# A minibinder against a Janibacter GAF domain protein

A glutamine interrupts a largely hydrophobic strand at the binding site of the target, a GAF domain-containing protein from Janibacter. The 70-residue starting minibinder pairs its first strand with that strand and lays its second helix across a neighboring nonpolar patch. All structures here are computed, and every effect on binding comes from calculation rather than experiment.

Target sequence, possibly one domain of the protein: MAMMKGMTYDDLPADWPQRPLIDPTLTADVVDLVVRETDRAEGCLGILLCNHEHRLVQPLTINDIDDVPAHERRRPFDLFMSGFGDRLGGIVVAVGRPRGYVPDDVARGWHEAAIAASREHDVPLLGTYLATVHAVIEMPRWTGLAAAG

Starting binder: NRIMRIKLFQGYIPGVKEDLKKFKSYEKKGIKVYLNDDFDVVIDVEEGVDAKDLKDVVLPIIKKKNKYYN

Each mutant is compared with the reference, meaning the best design so far. Mutations are always in the binder.

## The paired strand and nearby residues

Q: What happens when Asp38, in a loop, is changed to Gln?

A: Computed binding stays about level, so the starting design remains the reference. Asp38 rests against target Arg36, and Gln keeps that contact while adding a hydrogen bond. Binder Phe9 also reaches target Thr61. A negative charge seems unnecessary at position 38.

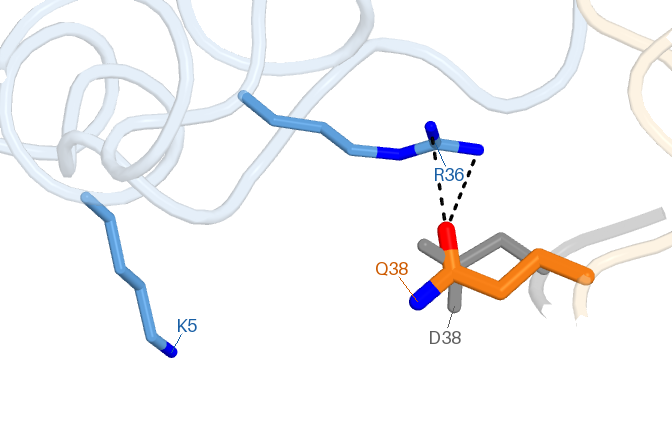
Asp38 to Gln near target Arg36 and Lys5, with the old side chain gray, the new one orange and target residues blue. Dashes in these pictures mark polar contacts in a single prediction; the description keeps to bonds found in a majority of the models.

Q: How does the first strand respond to Leu8 to Asp, with Phe9 to Leu in the adjoining loop?

A: Computed binding goes down sharply, and the pair is dropped. Asp8 still meets target Leu60 and hydrogen-bonds to Gln58, but brings charge to a nonpolar contact. Leu9 holds on to target Pro59 while losing Phe9's contacts with Val34 and Arg36 and its backbone hydrogen bond to Gln58. Either mutation could be responsible.

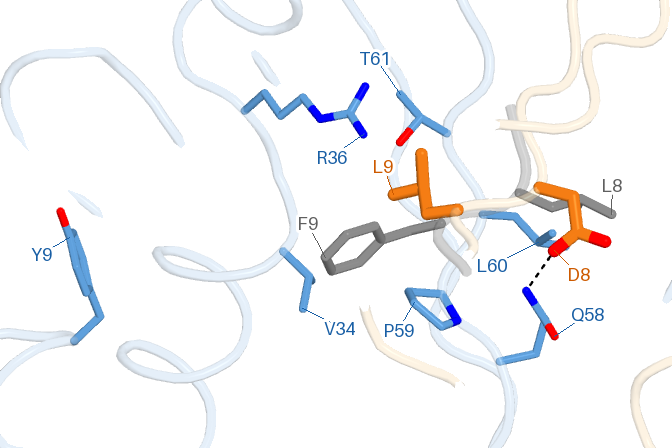
Leu8 to Asp and Phe9 to Leu, with target Val34, Arg36, Gln58, Pro59 and Leu60.

Q: What about Leu8 to Asn, with Tyr69 to Gly at the end of the second helix?

A: This mutant is less likely to bind, by the model, and is set aside. Asn8 keeps target Leu60 and also touches Gln58. Gly69 has no side chain to replace the tyrosine against target Val57, and binder Asn66 loses that valine too. Poorer nonpolar contact at either position could explain the result.

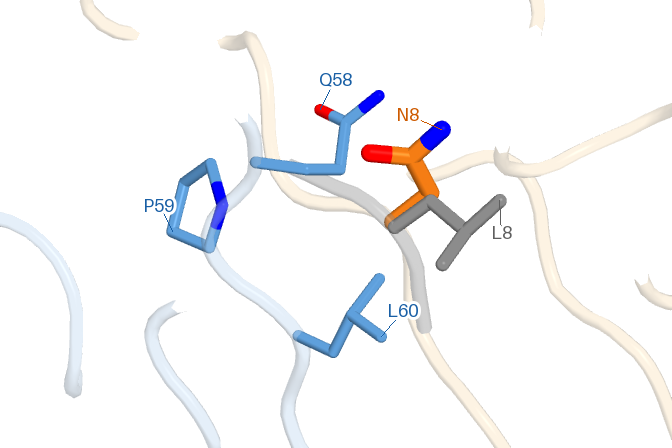
Leu8 to Asn, with target Gln58, Pro59 and Leu60.

Q: What follows from Leu8 to Pro together with Leu54 to Pro, in the second helix?

A: The pair is predicted to destabilize the complex severely and is discarded. The leucines lie against target Leu60 and Leu79, respectively, but the mutant cannot be placed reliably. Proline lacks a backbone hydrogen-bond donor, so it may disrupt the strand, the helix or both.

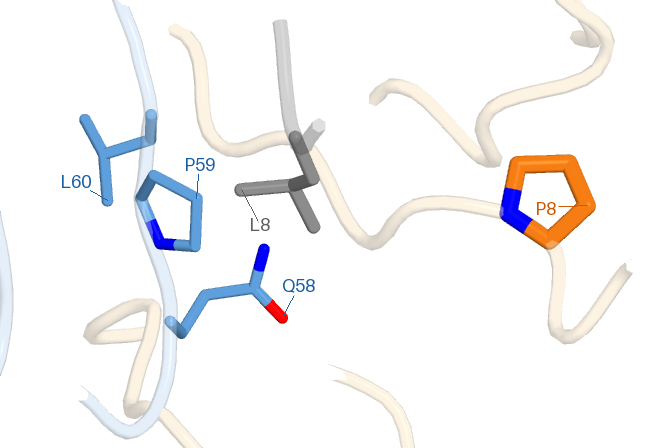
Leu8 to Pro, laid onto the reference pose, with target Gln58, Pro59 and Leu60.

## The second helix and the strand beside it

Q: Does reversing a helix charge, Lys65 to Glu, matter?

A: Computed binding goes down, so Lys65 stays. The lysine only grazes target Gln58, and Glu makes no lasting contact. Neighboring binder Asn66 loses its hydrogen bond to Gln58, which suggests an indirect cost.

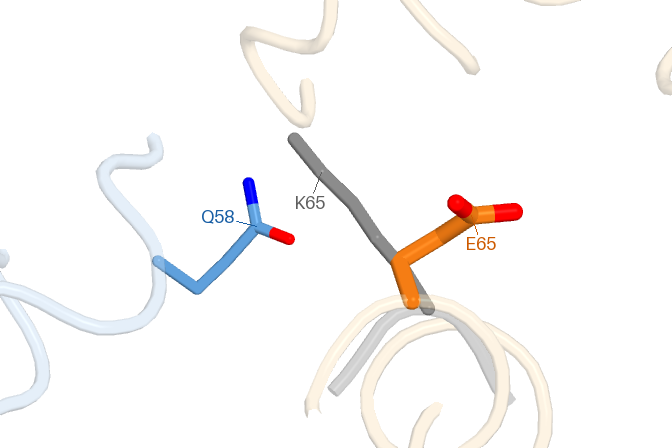
Lys65 to Glu beside target Gln58.

Q: What does Ile6 to Glu do in the first strand?

A: The mutant is far less likely to bind, by the model, and is not kept. Ile6 sits against the target's Ile62, whereas with Glu the model finds no dependable arrangement of the complex. Burying a carboxylate on this hydrophobic surface is probably too costly.

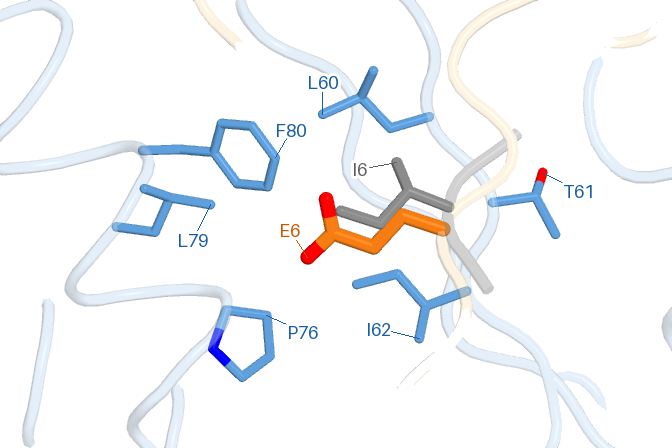
Ile6 to Glu, with target Leu60, Ile62, Pro76, Leu79 and Phe80.

Q: How do Lys63 to Glu and Tyr69 to Leu fare together in the helix?

A: Computed binding hardly moves, and the reference is unchanged. Glu63 keeps the lysine's contact with target Phe84 and adds a salt bridge to Arg87. Leu69 keeps target Val57 and also reaches Phe84. These plausible additions bring no net gain, and their separate effects are unknown.

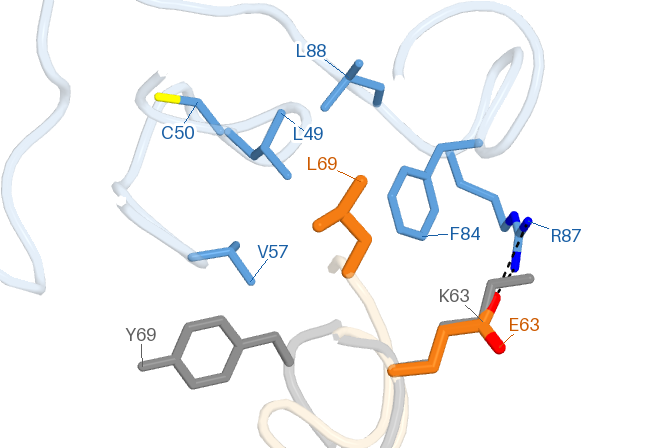
Lys63 to Glu and Tyr69 to Leu near target Val57, Phe84 and Arg87, with the old binder laid onto the new pose.

Q: What is the effect of Lys55 to Ala, earlier in that helix?

A: The mutation is predicted to stabilize the complex, and this mutant becomes the reference. Lys55 touches target Leu79 and hydrogen-bonds to Ser82, while Ala instead nestles against Gly83 and Phe84. The small side chain probably lets the helices fit more closely.

The binder also settles differently. Its Arg2 trades a salt bridge with target Asp64 for one with Glu72, its Met4 reaches Pro76, and its Ile6 reaches Leu60. Binder Arg5 loses its backbone pairing with target Asn63.

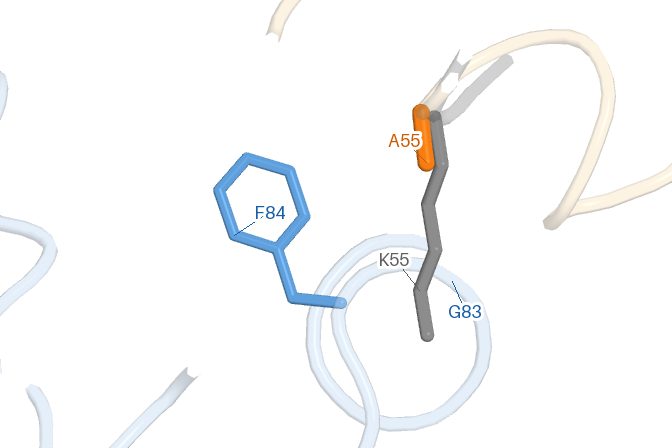
Lys55 to Ala beside target Gly83 and Phe84, with the old binder laid onto the new pose.

## The interface margins

Q: On this Ala55 background, what do Arg5 to Trp in the strand and Ala51 to Thr in the helix do?

A: Computed binding goes down, and neither is retained. Arg5 only brushes target Thr61, Ile62 and Asn63, whereas Trp lies against them and Asp39, restoring backbone pairing with Asn63. However, Thr51 scarcely reaches target Leu79, where Ala51 meets both Leu79 and Ser82. The binder moves, its Arg2 losing Glu72 and its Met4 losing Ile62 and Pro76. Those losses may outweigh the gains, though neither mutation can be singled out.

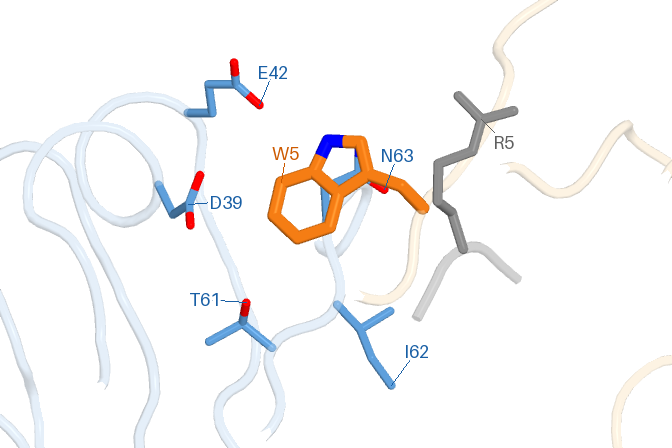
Arg5 to Trp, with target Asp39, Thr61, Ile62 and Asn63.

Q: What comes of Asn70 to Gln at the binder's C terminus?

A: Computed binding is essentially unchanged, and the reference stands. Neither amide makes a persistent contact with the target, so the extra length has little to act on.

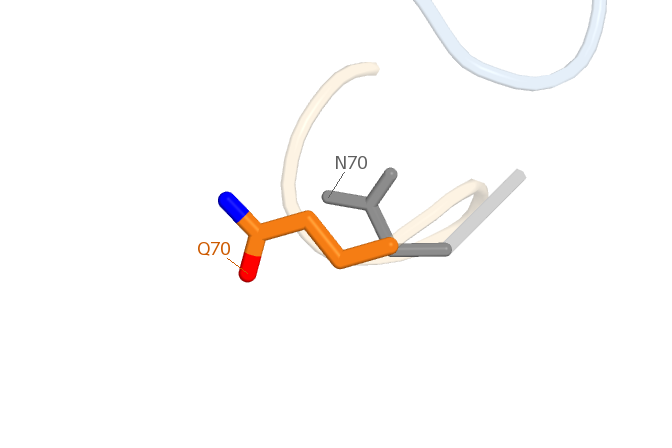
Asn70 to Gln, with no target residue close enough to be drawn.

Q: And Gln10 to Phe, in the loop after the first strand?

A: The mutant is about as likely to bind, by the model, and is not adopted. Both side chains merely skim target Gln58, so the ring finds little surface to cover. Elsewhere, binder Leu54 loses target Phe80 and binder Ile62 loses Val57, without evident cost.

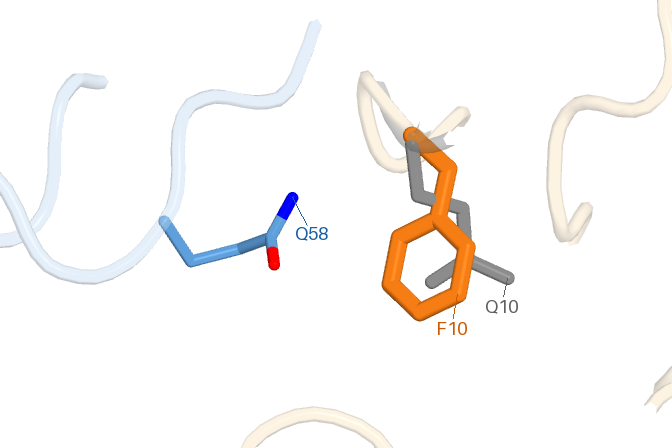
Gln10 to Phe near target Gln58.

## Around target Gln58

Q: What does Leu8 to His do on its own?

A: It is predicted to destabilize the complex, so Leu8 stays. Leucine now lies against target Gln58 and Leu60. His keeps both, adds Pro59 and hydrogen-bonds to Gln58. Yet the binder repositions, with its Arg2 returning from Glu72 to Asp64 and its Met4 leaving Ile62 and Pro76. The polar ring seems to fit less well despite its hydrogen bond.

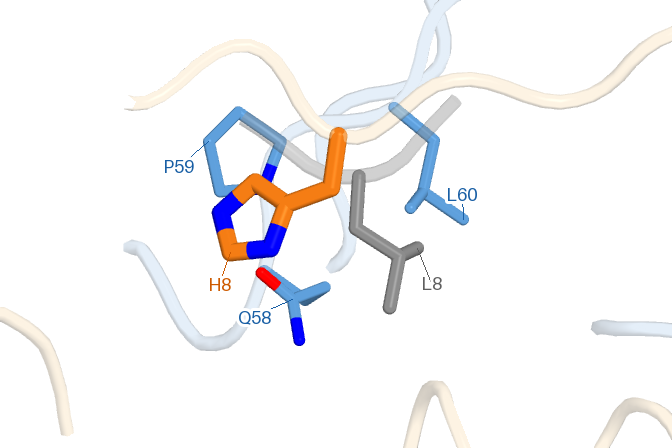
Leu8 to His, with target Gln58, Pro59 and Leu60.

Q: How does the binder's Ile62 to Tyr, in the helix, compare?

A: Computed binding goes down, and the mutant is passed over. Isoleucine spans target Val57, Gln58 and Phe84. Tyr keeps Val57 and Gln58 but misses Phe84, and binder Lys65 loses a hydrogen bond to Gln58. The long, flat ring may be the wrong shape to bridge the target's strand and helix.

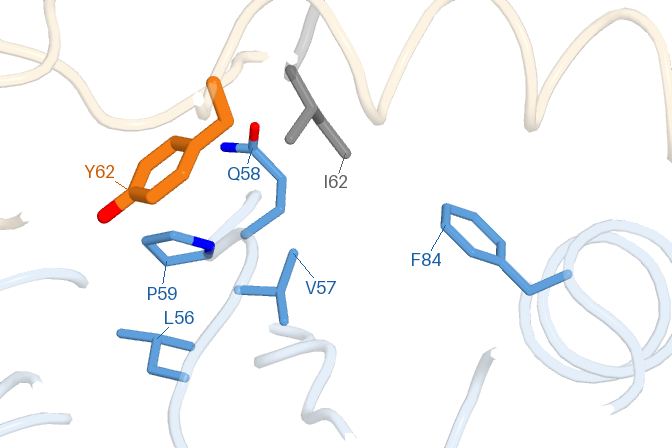
Binder Ile62 to Tyr, with target Val57, Gln58 and Phe84.

Q: What about the binder's Ile62 to Glu?

A: By the model, this mutant is less likely to bind, and Ile62 is retained. Glu holds none of the isoleucine's contacts, and binder Phe9 loses its backbone hydrogen bond to target Gln58. A new salt bridge from binder Asp56 to target Arg87 does not make up the difference. With the Tyr result, this suggests a need for a compact hydrophobic side chain.

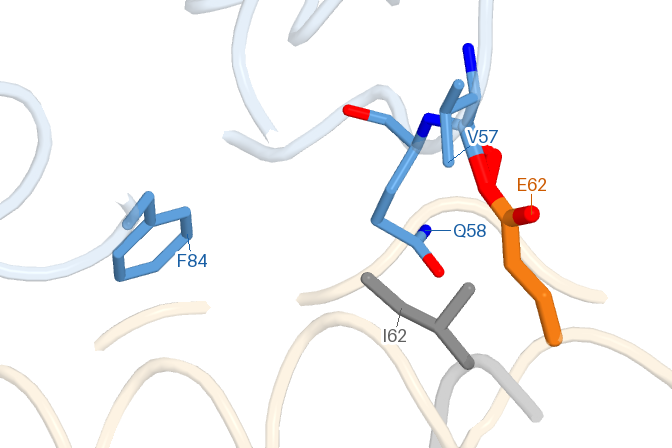
Binder Ile62 to Glu, with target Val57, Gln58 and Phe84.

Q: What happens with Leu8 to Tyr?

A: Computed binding goes down steeply, so the reference holds. Tyr still contacts target Gln58 and Leu60, but the binder is displaced: its Arg2 loses Glu72, its Met4 loses Pro76 and its Ile6 loses Phe80. As with His, a ring appears to unsettle a fit that suits leucine.

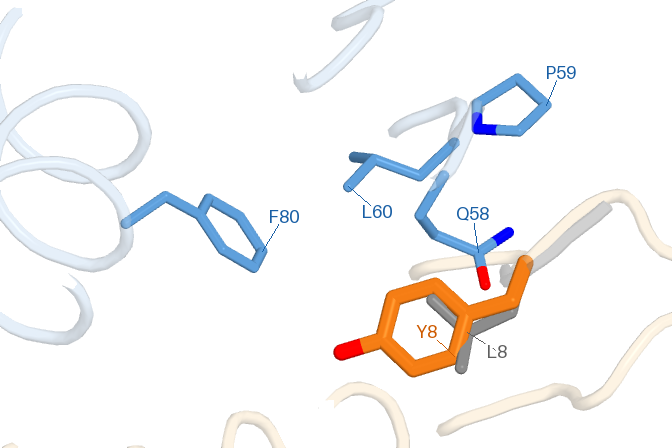
Leu8 to Tyr, with target Gln58, Pro59, Leu60 and Phe80.

## The binder's sheet and tail

Q: What does Lys7 to Val change in the first strand?

A: It leaves computed binding about where it was and is not carried forward. Val keeps the backbone hydrogen bond to target Thr61. It gives up a salt bridge with Asp39 but also removes a positive charge near Arg36, effects that may cancel. Nearby contacts rearrange, with binder Phe9 losing target Val34 and its backbone pairing with Pro59.

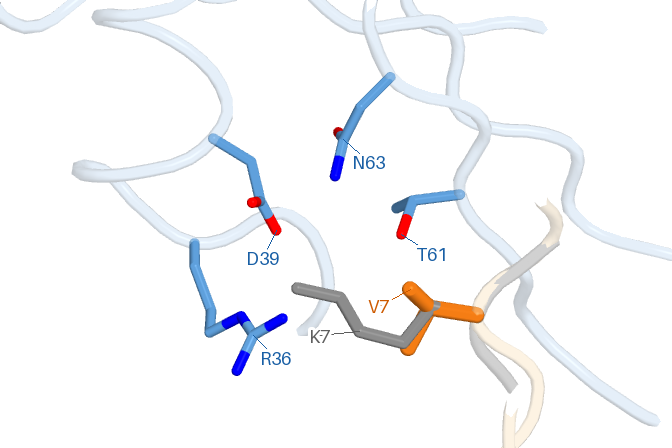
Lys7 to Val, with target Arg36, Asp39, Thr61 and Asn63.

Q: What results from Ile31 to Met, in the second strand, combined with Asn70 to Gln?

A: Computed binding goes up, and this mutant becomes the reference. Neither position holds a contact with the target before or after. Binder Gln10 gains a hydrogen bond to target Gln58, and binder Asp38 comes against Arg36. Asn70 to Gln alone made no clear difference, which hints at Met31, but that mutation is not tested alone and the contacts do not explain how it would act.

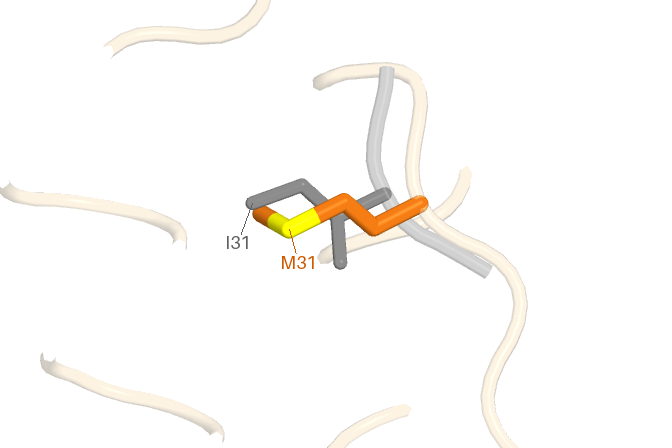
Ile31 to Met, with no target residue close enough to be drawn.

## The resulting complex

The best design carries Lys55 to Ala, Ile31 to Met and Asn70 to Gln. By the model, it is far more likely to bind than the starting design, and its interface is predicted with confidence.

Final binder: NRIMRIKLFQGYIPGVKEDLKKFKSYEKKGMKVYLNDDFDVVIDVEEGVDAKDLADVVLPIIKKKNKYYQ

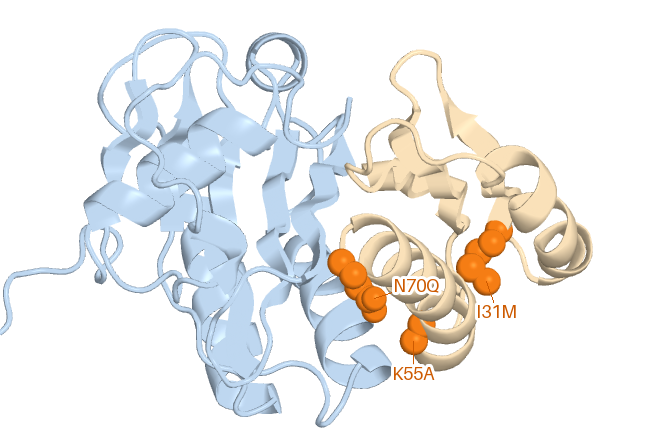
The whole final complex, with the target pale blue, the binder pale orange and side chains that differ from the start as orange spheres.

## What this target wants

The predictions favor a binder strand that pairs with target Pro59 and Thr61 and presents aliphatic side chains. Binder Ile6 covers target Leu60, Ile62 and Phe80, while Leu8 fits against Gln58 and Leu60. Binder Phe9 spans target Val34, Arg36 and Pro59, although its importance is not tested separately.

Along the helix, they favor a small residue at binder position 55, facing target Gly83 and Phe84, and a compact hydrophobic one at 62, bridging Val57, Gln58 and Phe84. Binder Leu54, Val58 and Leu59 complete the nonpolar face. In the modelled complex, binder Lys65 and Gln10 hydrogen-bond to target Gln58, and binder Arg2 and Asp40 form salt bridges with Glu72 and Arg36, respectively.

The predictions argue against acidic residues at binder positions 6, 62 and 65, against His or Tyr at 8 and Tyr at 62, and against prolines placed together in the strand and helix. They give little reason to add a hydrogen bond or salt bridge at the expense of the hydrophobic fit.